# Designing a nanobody against an Erwiniaceae type VI secretion protein

The target is a type VI secretion protein from Erwiniaceae: MKKFLMLFALTLSPAALAITPPVPDSFKQPQIFSNWLLNRCAGKASTDKAFTNDAFKSASAWLEVSHLPVEAFSDGDKLINAYLKMNLTGSVTGNFNMMKCTLLSQSQDAEALYNKYKK

The starting nanobody, numbered sequentially rather than by an antibody scheme, is: QVQLQESGGGLVQAGGSLRLSCAASGTTVSINPMGWYRQAPGKERELVAGILSRDLRVYADSVKGRFTISRDNAKNTVYLQMNSLKPEDTAVYYCAVARRGGLSLSGSGAYWGQGTQVTVSS

Co-folded model of the target and the binder:
Amino acid sequence: MKKFLMLFALTLSPAALAITPPVPDSFKQPQIFSNWLLNRCAGKASTDKAFTNDAFKSASAWLEVSHLPVEAFSDGDKLINAYLKMNLTGSVTGNFNMMKCTLLSQSQDAEALYNKYKK
Amino acid sequence: QVQLQESGGGLVQAGGSLRLSCAASGTTVSINPMGWYRQAPGKERELVAGILSRDLRVYADSVKGRFTISRDNAKNTVYLQMNSLKPEDTAVYYCAVARRGGLSLSGSGAYWGQGTQVTVSS
Repeated sequence: MKKFLMLFALTLSPAALAITPPVPDSFKQPQIFSNWLLNRCAGKASTDKAFTNDAFKSASAWLEVSHLPVEAFSDGDKLINAYLKMNLTGSVTGNFNMMKCTLLSQSQDAEALYNKYKK
Repeated sequence: QVQLQESGGGLVQAGGSLRLSCAASGTTVSINPMGWYRQAPGKERELVAGILSRDLRVYADSVKGRFTISRDNAKNTVYLQMNSLKPEDTAVYYCAVARRGGLSLSGSGAYWGQGTQVTVSS
């Protein structure tokens, strides 16, 4: 009895994509400033010490690759404080502090502050 | 072209109420962030109230609990109900619609109306 040769179709599994995380200094300078604003704002908004410490360390990492002068970050803290004072209200109760921080980081105010100090 | 026409301003005594209206054309109030800003003499323009999305409103701390922003999508109109008015509320009030990046505290990047004067006497 001759065994039937099973034709094994070579199924190419989709290769798992190697995910290479971008490094902070590979970002464009406007996005670096937006990321600093986001992390700095999140840290200032939180009452959890562990989260605040992580957020401030993350903001410092973005600051290290920024080309902006120190005054930009001083003015950035003032802008963060102004956004955190906003009163957001919706169908869900809450302070919306993370919404305030994401709105800030993507805002025309953030863009104007960046443009004030870019050189 | 986007056009915003404010109305409903005027003189009112402290503790009184006013309702501002902003009729919009060339934009759709149901899908674009809309807001009210005010500017008192010698002061910077400030965000008073905004509709950021279908379910999200923003208010300045100084007007929280006294002012209410709303919209009528069928009339393409945004309203600001102002209750318990104070002399500090005296300003030119501007309607604005965001172009890009949403509403900001300064209102930069928005289309603006011509403004309506609100004067609150003591």

All structures and all effects of sequence changes described here are computed predictions, not measurements.

## The CDR2 and CDR3 contacts

In round 1, the binder replacements Arg57His and Leu105Gln appear to impair predicted binding severely. In the starting design, Arg57 in CDR2 pairs backbone to backbone with target Thr89, while Leu105 in CDR3 rests against target Ala82, Tyr83 and Met86. The variant cannot be placed reliably on the target. A polar glutamine may suit that largely nonpolar patch poorly, but the two replacements cannot be judged separately. The starting sequence remains the working design.

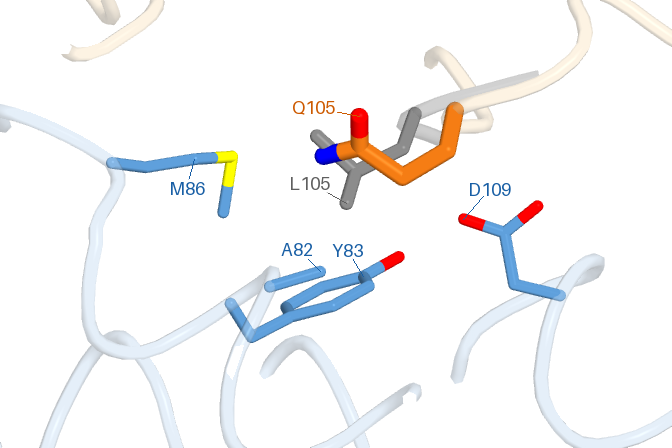
Leu105Gln is shown with the old side chain in gray, the new one in orange, and target Ala82, Tyr83, Met86 and Asp109 in blue. In every panel, a dashed line is a polar contact in that particular model; the discussion ignores those that don't recur across predictions.

Once Val58Ala and Leu105Pro are introduced in round 2, the nanobody is predicted to become a weaker binder. Val58 lies against target Met86 and Leu88, whereas the shorter alanine only grazes target Asn87 and Leu88. Proline still covers the leucine's patch but, having no backbone NH, may be unable to keep the hydrogen bond to target Asp109, which disappears. Either loss could matter, and both replacements are dropped.

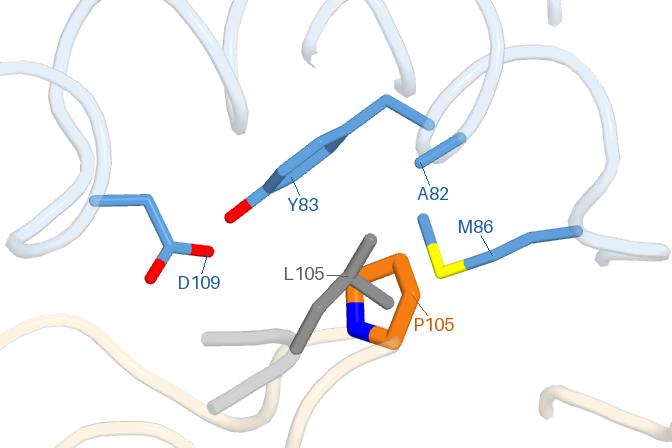
Leu105Pro is shown beside target Ala82, Tyr83, Met86 and Asp109.

In round 3, the Leu56Trp variant's computed affinity improves over the working design. Leucine contacts target Leu88, Phe96 and Met99, and tryptophan keeps these partners while also reaching target Thr89 and Gly90. Its broad ring probably covers this hydrophobic surface more fully, outweighing the loss of contact between binder Val58 and target Leu88. Trp56 is carried forward.

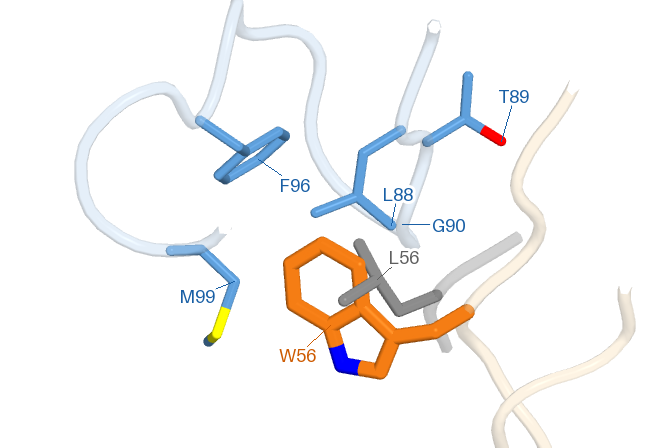
Leu56Trp is shown with target Leu88, Thr89, Gly90, Phe96 and Met99.

With Gly101Ser and Ser106Asn applied in round 4, binding is expected to stay about the same. In the working design, Gly101 only brushes target Gln108, as Ser106 does target Asp109. Neither new residue holds a consistent contact, and the backbone of binder Arg100 loses its hydrogen bond to target Gln108, at little apparent cost. The pair is not adopted.

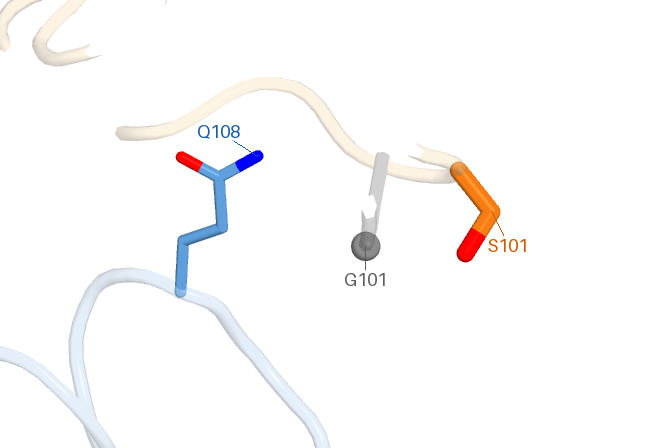
Gly101Ser is shown near target Gln108.

In round 5, Asp55Ser and Ser104Asn appear to impair modelled binding. Binder position 55 skims the target loop from Thr89 to Ser91 both before and after. Ser104 lightly touches target Gln108 and Asp109, while the larger asparagine settles against Asp109. These contacts do not explain the decline, and the working design stands.

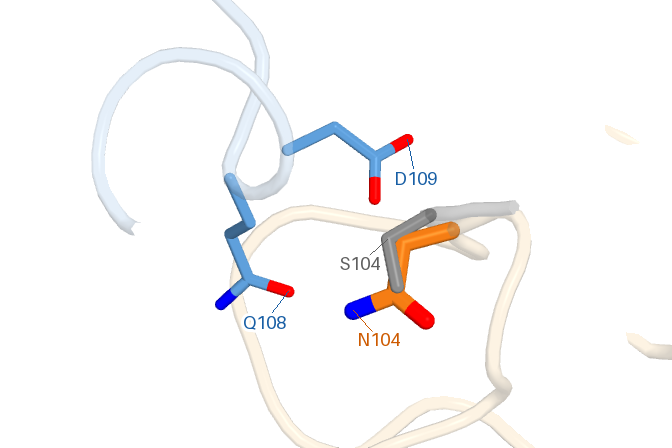
Ser104Asn is shown with target Gln108 and Asp109.

Once Trp56Met and Arg57Thr are introduced in round 6, the nanobody is predicted to bind more weakly. Methionine retains contact with target Leu88, Phe96 and Met99 but gives up Thr89 and Gly90. Threonine preserves the backbone pairing with target Thr89, though a further hydrogen bond to that residue is lost. Elsewhere, binder Asp55 gains a backbone bond to target Ser91, and binder Arg100 loses its bond to target Gln108. The result fits a preference for a broad ring at position 56, although Thr57 may contribute. Neither is kept.

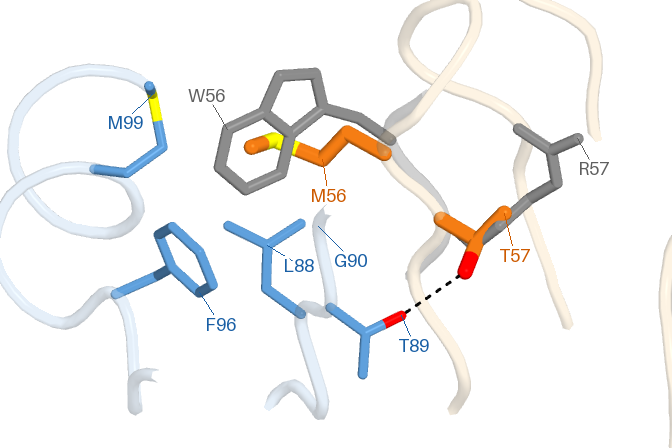
Trp56Met and Arg57Thr are shown with target Leu88, Thr89, Gly90, Phe96 and Met99.

## The target strand and the helix around Gln108

In round 7, the computed affinity of the variant carrying Val58Ile and Ser108Val improves over the working design. Isoleucine keeps valine's contact with target Met86 and recovers the one with target Leu88 that was lost when Trp56 arrived. Binder Val108 sits against target Gln108, which serine scarcely reached. Binder Arg100 also gains a salt bridge to target Glu111, and binder Ser106 a backbone hydrogen bond to target Asp109. Added nonpolar bulk plausibly improves the fit at one or both sites, and the two replacements enter the working design together.

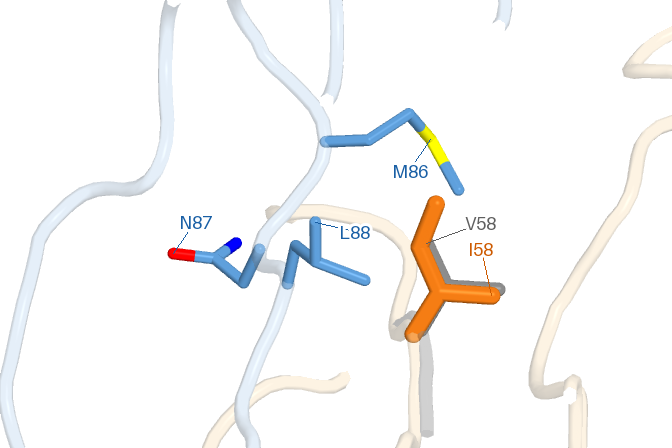
Val58Ile is shown alongside target Met86, Asn87 and Leu88.

With Asp55Val and Gly102Ser applied in round 8, predicted binding is essentially maintained. Binder position 55 remains at the fringe of target Thr89, Gly90 and Ser91, and binder position 102 at the fringe of target Gln108. Such glancing contacts may be why even removing a charge makes little difference. The working design is unchanged.

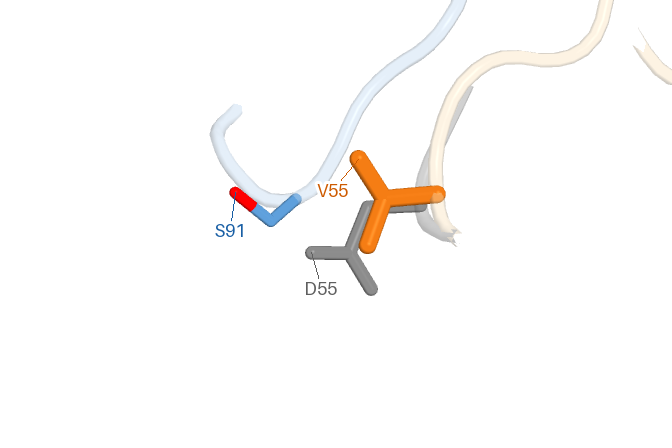
Asp55Val is shown near target Ser91.

In round 9, Tyr59Glu and Ser104Ala appear to improve modelled binding. Glutamate makes the same backbone pairing with target Asn87 as tyrosine, and alanine, like serine, only grazes target Tyr83, Gln108 and Asp109. Binder Lys64 even loses its hydrogen bond to target Asn87. The contacts offer no clear reason for the gain, and neither replacement can be credited alone. Both are carried forward.

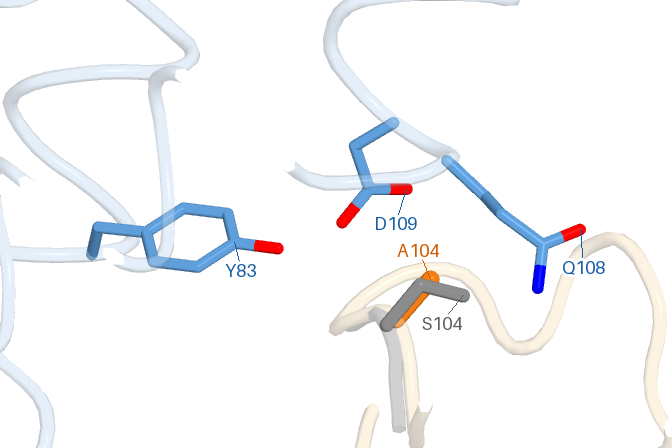
Ser104Ala is shown with target Tyr83, Gln108 and Asp109.

Once Ile58Glu is introduced in round 10, the nanobody is predicted to become a much weaker binder. Isoleucine nestles against target Met86 and Leu88, but with glutamate no dependable bound arrangement emerges. The likely reason is the cost of stripping water from a charged group and placing it among hydrophobic side chains. Ile58 stays.

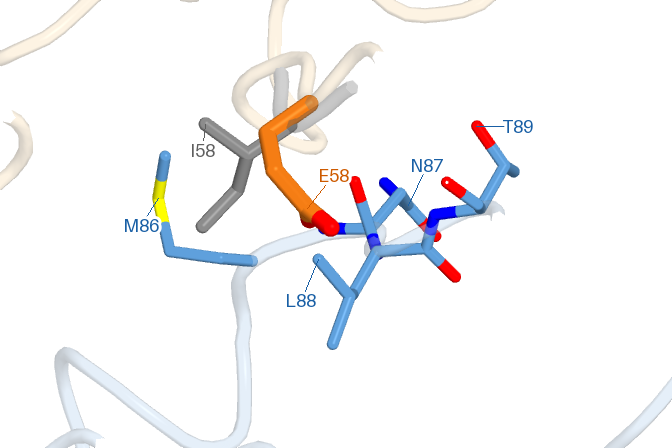
Ile58Glu is overlaid on the earlier design's pose, beside target Met86, Asn87, Leu88 and Thr89.

In round 11, the Ile58Thr variant's computed affinity declines relative to the working design. Threonine, branched like isoleucine but smaller and polar, keeps the contact with target Met86 and adds a hydrogen bond to the backbone of target Asn87. However, it no longer lies against target Leu88, and binder Ala60 loses its packing with target Met86. The new bond apparently cannot repay the lost hydrophobic contact, so isoleucine is retained.

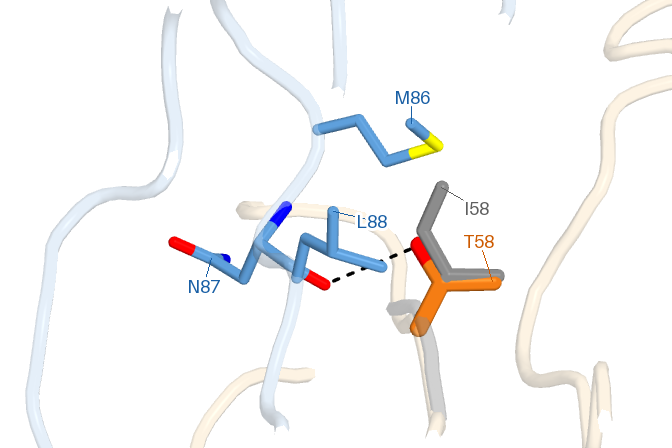
Ile58Thr is shown with target Met86, Asn87 and Leu88.

## The interface rim and the CDR3 face

With Asp55Asn and Gly109Met applied in round 12, binding is expected to be reduced. Asparagine, like aspartate, only skims the target loop around Gly90. Methionine lies against target Gln108, which glycine hardly touches, so lost contact does not account for the result. Glycine may permit a CDR3 shape that methionine disfavors, but the pair does not isolate that effect. Both are discarded.

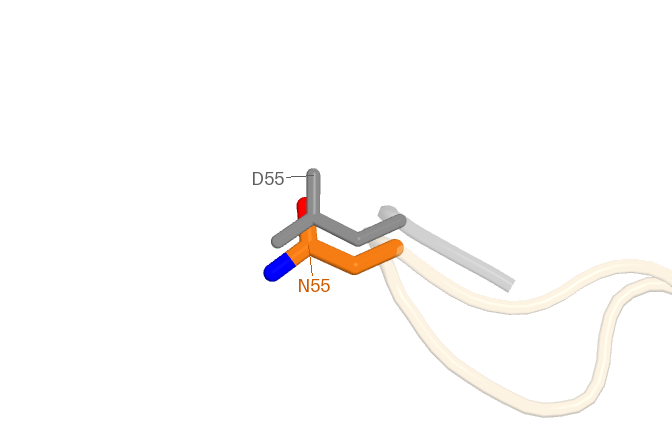
Asp55Asn is shown with no target residue close enough to be drawn.

In round 13, Glu59Tyr and Val108Glu appear to impair predicted binding. The restored tyrosine keeps the backbone pairing with target Asn87, and binder Lys64 regains its hydrogen bond there, but binder Ala60 slips from target Met86. Glutamate at binder position 108 loses most of valine's contact with target Gln108. Because the variant undoes part of each of two earlier gains, either replacement could be responsible. Glu59 and Val108 remain.

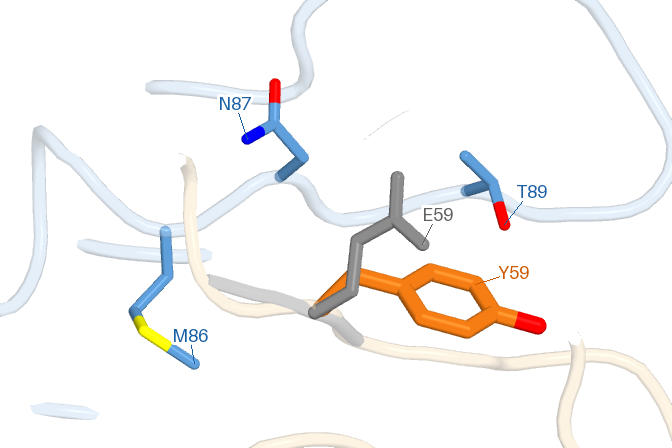
Glu59Tyr is shown beside target Met86, Asn87 and Thr89.

Once Ser106Arg and Val108Leu are introduced in round 14, the modelled nanobody becomes a weaker binder. Ser106 hydrogen-bonds to target Asp109 through both backbone and side chain, whereas arginine hardly engages it despite the opposite charge. Leucine trades valine's close fit against target Gln108 for faint contact with target Gln108 and Ala112. Longer side chains may fit poorly along this helix, and neither is adopted.

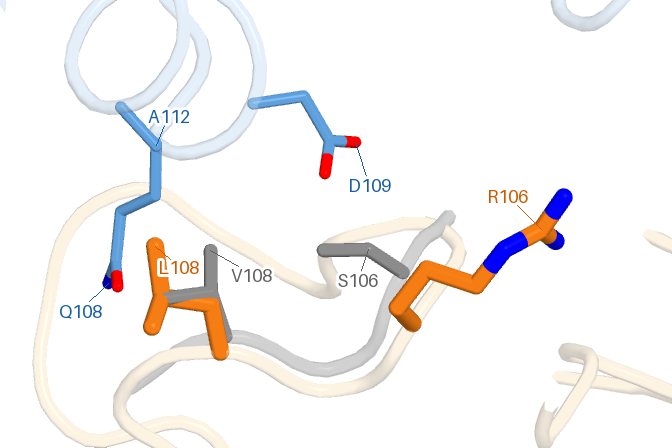
Ser106Arg and Val108Leu are shown with target Gln108, Asp109 and Ala112.

In round 15, the computed affinity of the variant carrying Arg100Thr and Leu105Tyr declines sharply relative to the working design. Before the change, the Arg100 backbone bonds to target Gln108, and Leu105 covers target Ala82, Tyr83 and Met86. Afterward, the binder's placement is too uncertain for contacts to be read. Tyrosine may be too bulky for the leucine's site, though losing arginine could also matter. Both replacements are rejected.

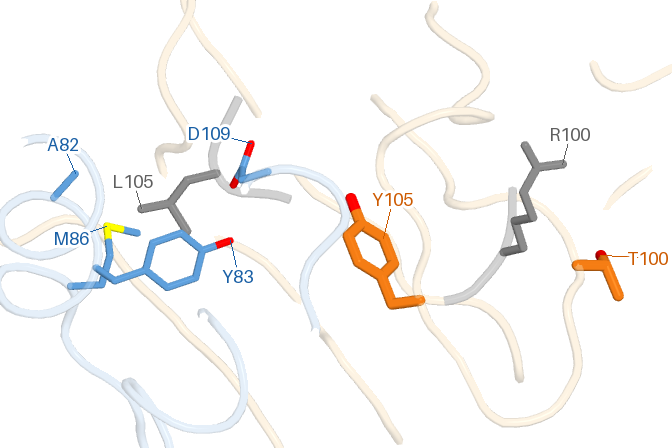
Arg100Thr and Leu105Tyr are overlaid on the earlier design's pose, with target Ala82, Tyr83, Met86 and Asp109.

## The interface as a whole

The best design is the one reached in round 9, carrying Leu56Trp, Val58Ile, Tyr59Glu, Ser104Ala and Ser108Val. It is predicted to bind far better than the starting nanobody, through a confidently modelled interface.

Its sequence is: QVQLQESGGGLVQAGGSLRLSCAASGTTVSINPMGWYRQAPGKERELVAGILSRDWRIEADSVKGRFTISRDNAKNTVYLQMNSLKPEDTAVYYCAVARRGGLALSGVGAYWGQGTQVTVSS

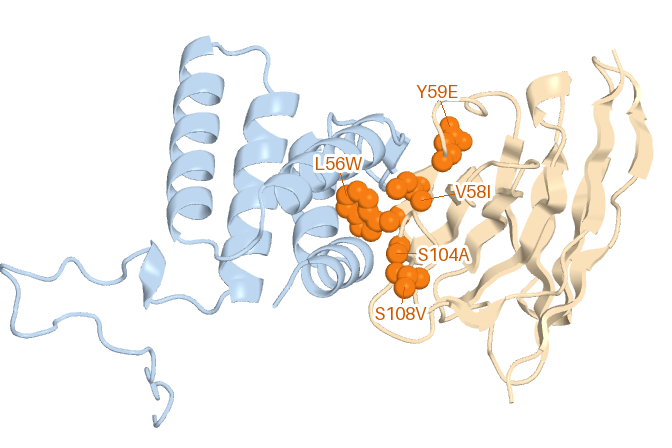
The whole final complex is shown with the target in pale blue, the binder in pale orange, and side chains that differ from the start as orange spheres.

The predictions favor a binder that pairs its CDR2 backbone, at positions 57 and 59, with target Thr89 and Asn87, and supports that pairing with hydrophobic side chains. The most direct evidence is for a broad aromatic ring at binder position 56, against target Leu88, Phe96 and Met99, and for isoleucine at binder position 58, against target Met86 and Leu88.

In CDR3, where all the evidence comes from paired replacements, the predictions favor Leu105 on the patch around target Tyr83, a small hydrogen-bonding Ser106 beside target Asp109, and a compact nonpolar Val108 against target Gln108. Binder Glu59 and Ala104 are favored together, for reasons that remain unclear.

The predictions argue against polar or charged residues at binder position 58 and, more tentatively, against replacing Leu105 or placing long side chains at binder positions 106, 108 and 109. Added contact at the rim does not by itself improve predicted binding, and a new hydrogen bond seems a poor trade when it costs hydrophobic packing.